Edits to a minibinder against bacterioferritin

The target is bacterial bacterioferritin, modelled with this sequence: MGSVNEKVYKMLCEVYTAEIGAIGIYMDQHTKCEDLGLNKLAEMLKKDAIDEMKHAEMLAGRILFLGEIVKNQKHALPEEKQFDIVKMLKLNRDIEVEAIARLNEGITICFNEKDHGSRMLLEEILKSEEEHLSNLQTMVNNIEKYGDQYIVLHLM

The starting binder has this sequence: MLTEEFADVFEEVYKIAQEKAIEEGNPDGIPDEDLIEDMLSTIFEMAEKDDPELARELALSLV

Predicted starting complex, target first:
Amino acid sequence: MGSVNEKVYKMLCEVYTAEIGAIGIYMDQHTKCEDLGLNKLAEMLKKDAIDEMKHAEMLAGRILFLGEIVKNQKHALPEEKQFDIVKMLKLNRDIEVEAIARLNEGITICFNEKDHGSRMLLEEILKSEEEHLSNLQTMVNNIEKYGDQYIVLHLM
Amino acid sequence: MLTEEFADVFEEVYKIAQEKAIEEGNPDGIPDEDLIEDMLSTIFEMAEKDDPELARELALSLV
Repeated sequence: MGSVNEKVYKMLCEVYTAEIGAIGIYMDQHTKCEDLGLNKLAEMLKKDAIDEMKHAEMLAGRILFLGEIVKNQKHALPEEKQFDIVKMLKLNRDIEVEAIARLNEGITICFNEKDHGSRMLLEEILKSEEEHLSNLQTMVNNIEKYGDQYIVLHLM
Repeated sequence: MLTEEFADVFEEVYKIAQEKAIEEGNPDGIPDEDLIEDMLSTIFEMAEKDDPELARELALSLV
């Protein structure tokens, strides 16, 4: 029975680790956008960071409920070398795509291991990440189509 | 429960941590993940107690 929970535990820690990394990235982007007067974009990034904080809390709580110790597996954060709005949004889109893939794999693991409590929690997080991806993809599409007009009208 | 008030506390302390990371030679300004996690744990605990001022004081002490 311990080996049945090890797959779920390890996966939950991987998702938790990714959430912690995303918080740092999105908060850093938030502060840079604020400094540049991109106030609507800064608020959107802060909201996304807050969602990742809620996800981290949910995951830590679930791991503790299962009687395990929360482990941050610490991965190198993606690096932004220079501020570029389009590059930043594409980086964030990639982060969300990877998060969705990880969550879908984790949901399958939870189903196969019959841990439906963890499965339900991951499905809730998945909904949140899909909303982030949809918003990011819309922003990327609009900037590519309308350029600076979109930034001035919607992101400042 | 993470409310907007506690998220604002996190943002305030994060900016100070960011300044210190830059001073220490990290040009990206992203604080260490251990520090981010410790700040979150403190803020979540204080949110349970509905004490944003103590959340701020304790989180600042980590930075």

All structures and outcomes described here are computed predictions, and none is an experimental measurement.

Trial 1. The predicted effect of Y14Q is strongly affinity-reducing relative to the incumbent, the best design so far, which here is the starting binder. In the binder's first helix, Y14 rests against target M27 and D28 and hydrogen-bonds to the target backbone at G24 and D28. The glutamine variant cannot be placed reliably, which suggests that the ring and its hydroxyl help anchor the complex.

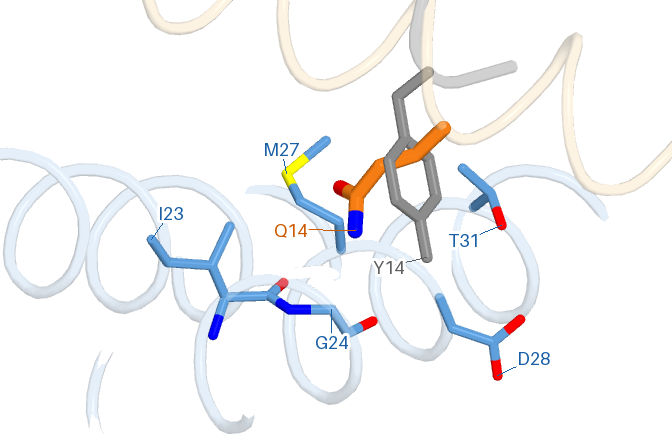
Y14Q, laid onto the earlier pose, near target G24, M27 and D28, with the old side chain gray, the new one orange and target residues blue. In every panel, a dashed line is a polar contact in that particular model; a bond that most other predictions lack is treated as absent in the text.

Trial 2. With F10Y, I30N and E37H, the binder is predicted to grip the target far worse. Y10, in the first helix, keeps the phenylalanine's contacts with target I23, M27 and M53, but brings a hydroxyl to this nonpolar patch. In the loop, N30 only grazes target D28, whereas isoleucine lay against both D28 and L77. In the second helix, H37 keeps the hydrogen bond to target Y16 but loses the one to N72. Any of these could contribute.

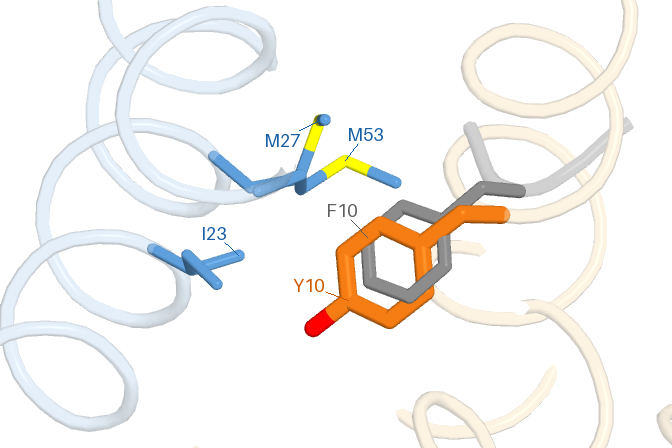
F10Y beside target I23, M27 and M53.

Trial 3. Predicted binding after I30E, E33Q and F44W is greatly reduced. E30 trades the isoleucine's packing for a salt bridge with target K32, and Q33, in the second helix, leaves target I20. Further along that helix, W44 keeps target M53 but exchanges E57 for I23 and A56. The whole binder shifts and its Y14 loses target M27, so the new contacts may come at the expense of the original fit.

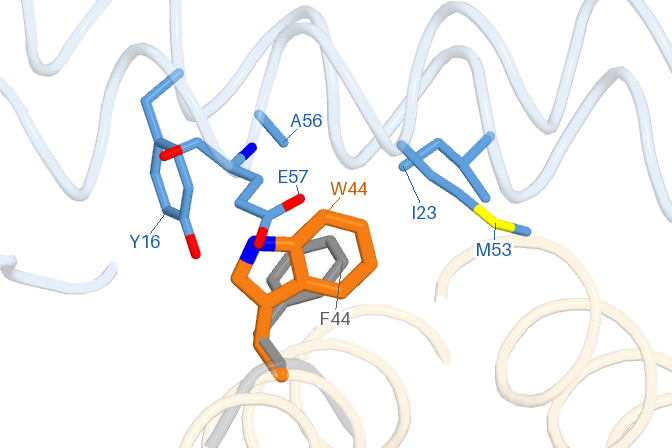
F44W near target I23, M53, A56 and E57, with the old binder laid onto the new pose.

Trial 4. The pair I30M and F44N is predicted to be affinity-neutral, and the incumbent stays. M30 preserves the contact with target L77 and reaches G24 and I25 in place of D28. The smaller N44 still meets target E57 but loses M53, while binder I36 gains target I23. Either the changes offset each other or neither matters much.

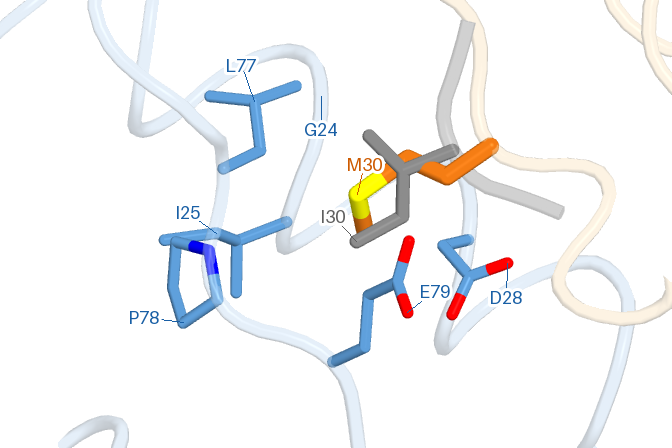
I30M among target G24, I25, D28 and L77.

Trial 5. With F10L and Y14F, the modelled grip on the target is worse. Leucine retains target M53 but loses the phenylalanine's contacts with I23 and M27. F14 stays against target M27, yet without a hydroxyl it cannot make the tyrosine's hydrogen bonds. Both edits preserve hydrophobicity, so reach and hydrogen bonding probably matter here too.

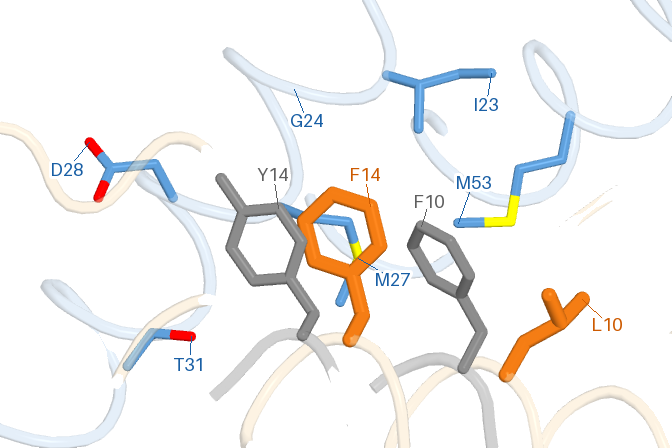
Y14F and F10L near target I23, G24, M27, D28 and M53.

Trial 6. Computed binding after Q18R, E37Q and L40M is reduced. In the first helix, R18 forms a salt bridge with target D35 but gives up the glutamine's hydrogen bonds to D28 and T31. Q37 keeps its bond to target N72 and loses Y16. In the second helix, M40 adds target I20 and I23 to the leucine's contact with M53. The extra packing apparently does not repay the lost polar contacts.

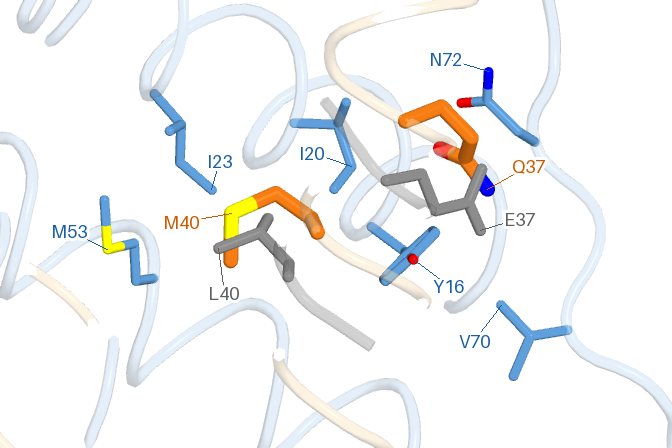
E37Q and L40M near target Y16, I20, I23, M53 and N72.

Trial 7. Together, K15N and D28K are predicted to be strongly affinity-reducing. In the first helix, K15 lies against target T31 and pairs with E34, whereas N15 makes only a hydrogen bond to T31. In the binder's loop, D28K removes a like-charge approach to target E79, though no salt bridge forms. These contacts do not readily explain so large a decline.

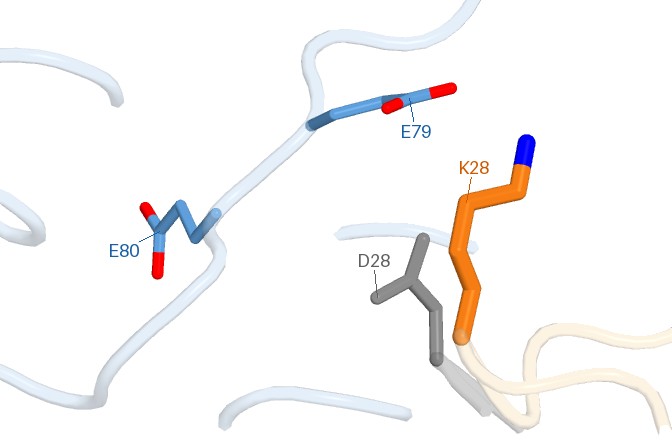
Binder D28K beside target E79 and E80.

Trial 8. With Y14M and E33D, the binder is expected to grip the target far worse. M14 still touches target M27 but makes none of the tyrosine's hydrogen bonds, and binder K15 and Q18 lose their packing against target T31. D33 retains the glutamate's contact with target I20. The tyrosine's removal is the likelier cause, since every replacement tried there accompanies a decline.

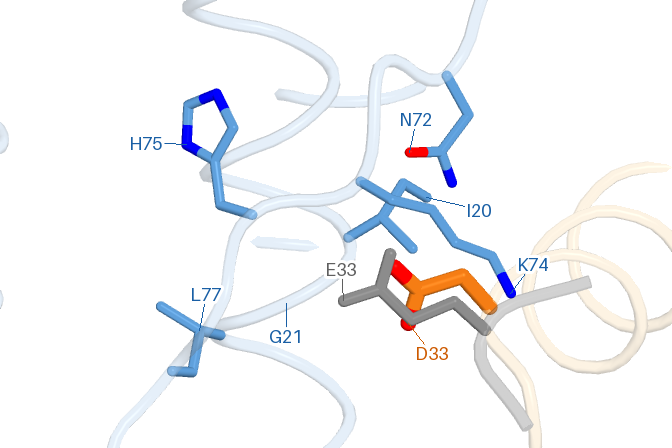
E33D near target I20, G21, N72 and K74.

Trial 9. Predicted binding after E11Q, I30V and E37D is greatly reduced. Neutralizing E11 in the first helix removes a like-charge approach to target E34, but it also turns the salt bridge with K46 into a hydrogen bond and loses packing against H30 and K46. The shorter V30 has no persistent target partner, and D37 keeps the hydrogen bond to target Y16 but not to N72. The cost cannot be assigned to one edit.

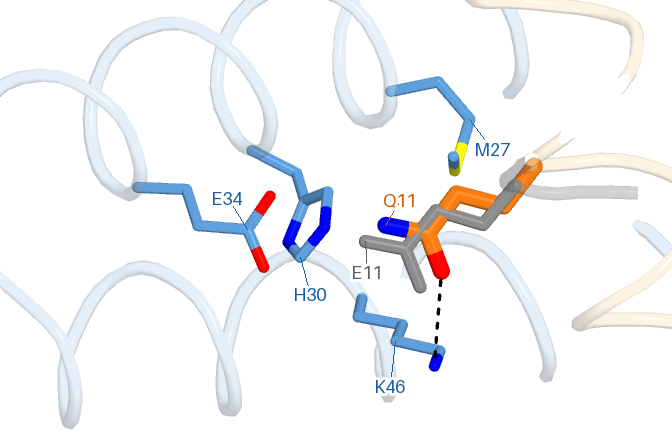
E11Q among target M27, H30, E34 and K46.

Trial 10. The combination of G29K, L40D and F44N is predicted to be affinity-reducing. In the loop, glycine brushes target D28 and its replacement only brushes E79. N44 again loses target M53. D40 touches more of the target than leucine does, but it sets a carboxylate among the nonpolar I20, I23 and M53, where shedding water is probably costly.

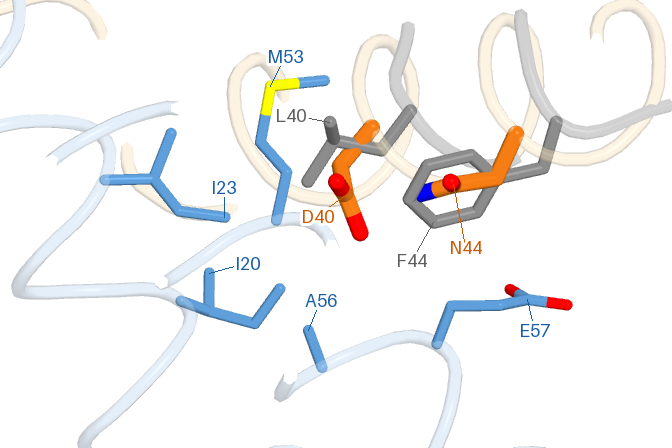
L40D and F44N near target I20, I23, M53 and E57.

Trial 11. With I30S, the binder is predicted to grip the target better, and this variant becomes the incumbent. Serine gives up the isoleucine's packing against target D28 and L77 and hydrogen-bonds to D28 instead. Binder Y14 also gains a hydrogen bond to that aspartate. A short hydroxyl side chain seems well placed for it, and polarity alone may not suffice, since N30 makes no such bond in trial 2.

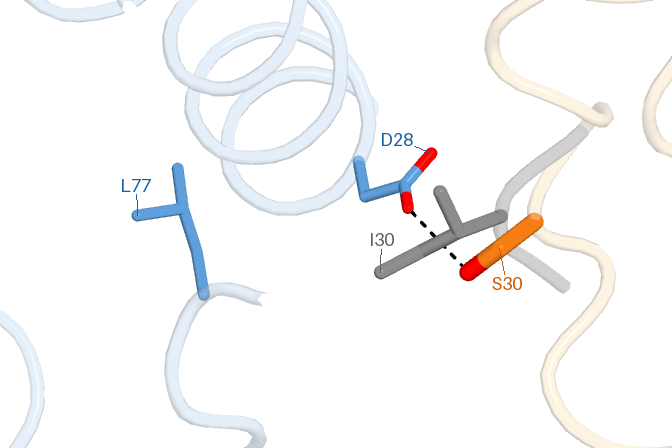
I30S beside target D28 and L77.

Trial 12. Modelled binding after F10Y and S30L is greatly reduced. L30 restores contact with target L77 but forfeits the hydrogen bond to D28. Y10 again meets target I23, M27 and M53, while the binder shifts and its Q18 loses packing against target T31. Both variants carrying F10Y fare poorly, which hints at an unwelcome hydroxyl, although neither isolates it.

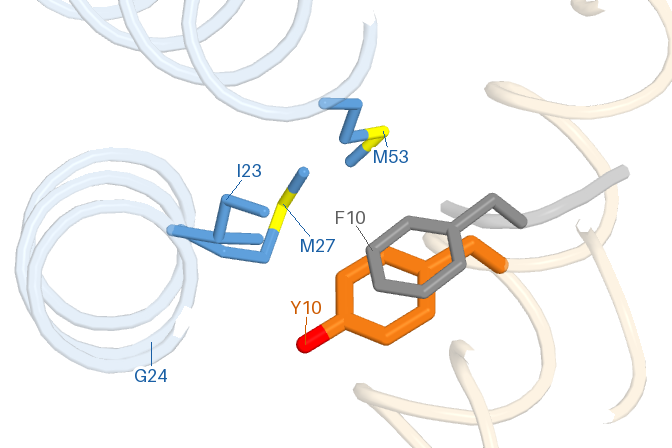
F10Y among target I23, G24, M27 and M53.

Trial 13. The predicted effect of K15E, S30Y and P31I is strongly affinity-reducing. No dependable pose emerges, so any explanation rests on the incumbent's structure. E15 would face target E34 with the same charge, and Y30 would put a bulky ring where serine bonds to target D28. Binder P31 only grazes that aspartate, but replacing it may alter the loop's shape.

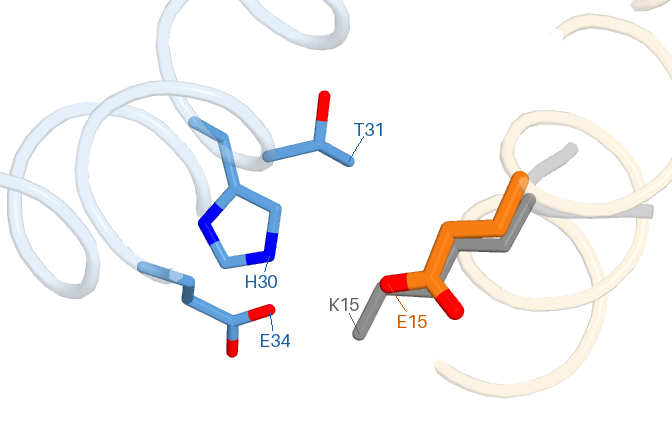
K15E, laid onto the earlier pose, near target H30, T31 and E34.

Trial 14. With E33Q, the expected grip on the target is about the same, and the edit is not kept. In the incumbent, E33 lies against target I20 and hydrogen-bonds to the backbone of H75. Glutamine keeps I20, loses that bond and touches target K74. The negative charge therefore appears dispensable.

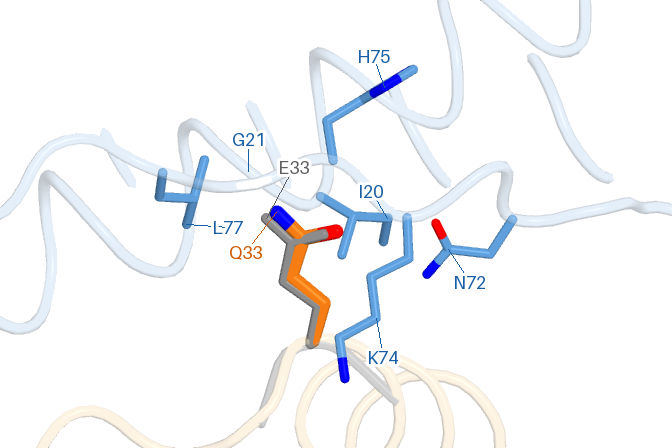
E33Q near target I20, K74 and H75.

Trial 15. Predicted binding after K15L and D32E is essentially unchanged, and the incumbent stays. L15 preserves the packing against target T31 without the salt bridge to E34. In the loop, E32 loses the aspartate's salt bridge to target K74. Neither ion pair seems essential, and covering T31 may be the more useful role of binder position 15.

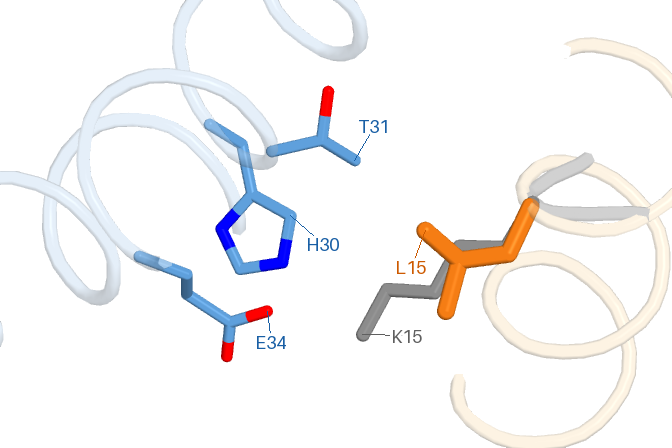
K15L beside target H30, T31 and E34.

Trial 16. Together, Q18Y and L40H are predicted to be strongly affinity-reducing. The variant has no reliable placement on the target. Tyrosine may be too bulky to reproduce the glutamine's hydrogen bonds to target D28 and T31, and histidine would bring a polar ring to the leucine's contact with target M53. Either could be responsible.

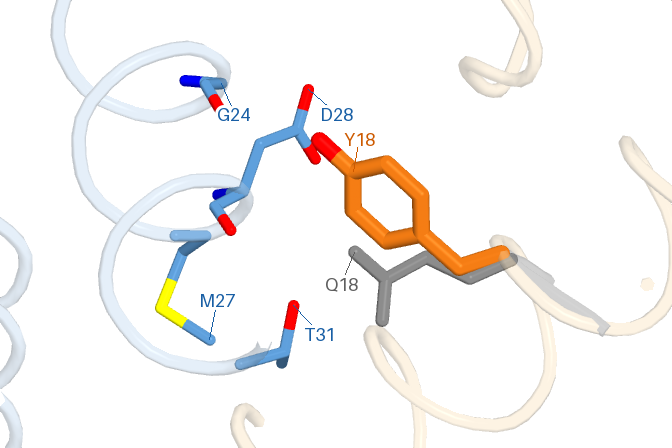
Q18Y, laid onto the earlier pose, near target M27, D28 and T31.

Trial 17. With F44W, the modelled grip is about the same, and the edit is not kept. Tryptophan lies against target A56 and E57, as phenylalanine does in the incumbent, so the larger ring fits without evident benefit. Since E33Q is also neutral alone, the decline in trial 3 may stem from I30E or from the combination, though that trial has a different parent.

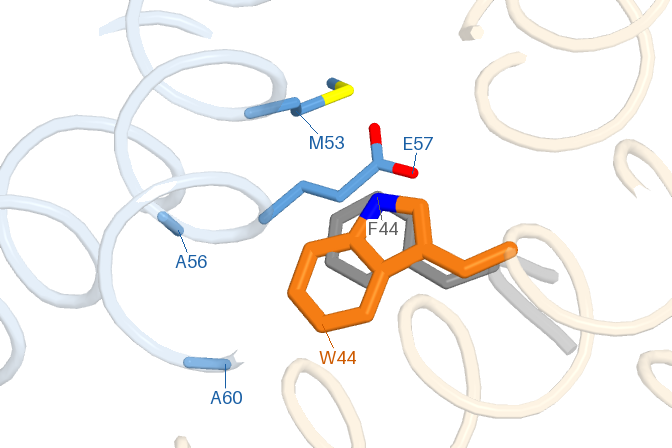
F44W near target M53, A56, E57 and A60.

Trial 18. Computed binding after D34S and E37S is improved, and both edits join I30S in the new incumbent. In the second helix, S34 gives up the salt bridge to target K74 and only skims N72 and K74. S37 keeps the hydrogen bond to target Y16 and the contact with I20, but loses the bond to N72. The contacts do not explain the gain, though small neutral side chains may be easier to bury here than carboxylates.

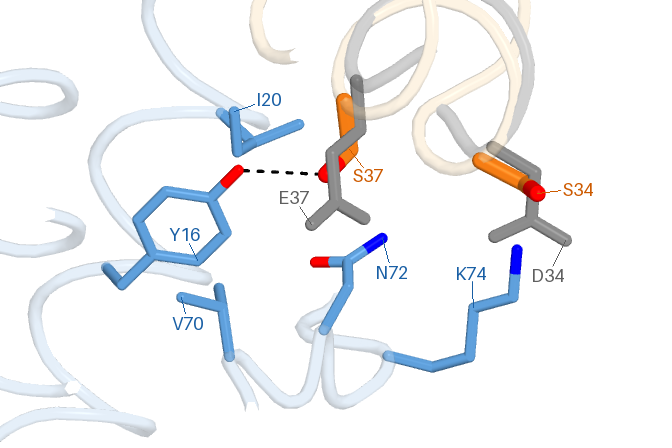
E37S and D34S near target Y16, I20, N72 and K74.

Trial 19. The combination of E33Q, S41L and P52L is predicted to be affinity-enhancing, and all three edits are carried forward. Q33 keeps target I20, loses G21 and gains a backbone hydrogen bond with N72. In the second helix, L41 reaches target V70, where serine had no lasting contact. Position 52, in the binder's third helix, makes no steady target contact before or after. The new leucine–valine packing is a plausible source of the gain, but no variant isolates it.

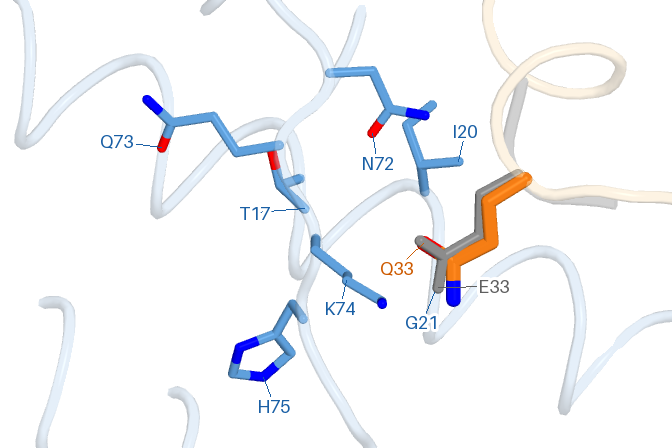
E33Q near target I20, G21 and N72.

The best design carries I30S, E33Q, D34S, E37S, S41L and P52L. It is predicted to bind far better than the starting binder, with a confidently modelled interface.

Its sequence is: MLTEEFADVFEEVYKIAQEKAIEEGNPDGSPDQSLISDMLLTIFEMAEKDDLELARELALSLV

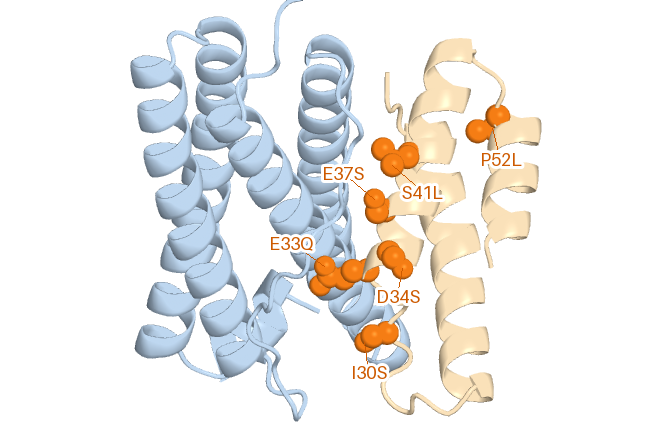
The final complex, with the target pale blue, the binder pale orange and the side chains that differ from the start as orange spheres.

The predictions favor a binder that covers the target's nonpolar I23, M27 and M53, with phenylalanine at binder position 10 and leucine at 40 beside M53. They also favor hydrogen bonds around target D28, supplied by tyrosine at 14, glutamine at 18 and serine at 30. The tyrosine also bonds to the target backbone at G24, and the glutamine to T31. Binder D8 and E11 pair with target K46 in the best design, although neither is tested alone.

Along the binder's second helix, the predictions favor uncharged residues at 33, 34 and 37, with serine at 37 bonding to target Y16 and leucine at 41 against V70. These preferences come from grouped edits. Position 44 accepts either phenylalanine or tryptophan, and the salt bridges to target E34 and K74 appear optional.

The predictions weigh most clearly against replacing binder Y14. With less certainty, they disfavor tyrosine or leucine at 10, bulkier residues at 18, charged or polar residues at 40, and an acid at 15 facing target E34.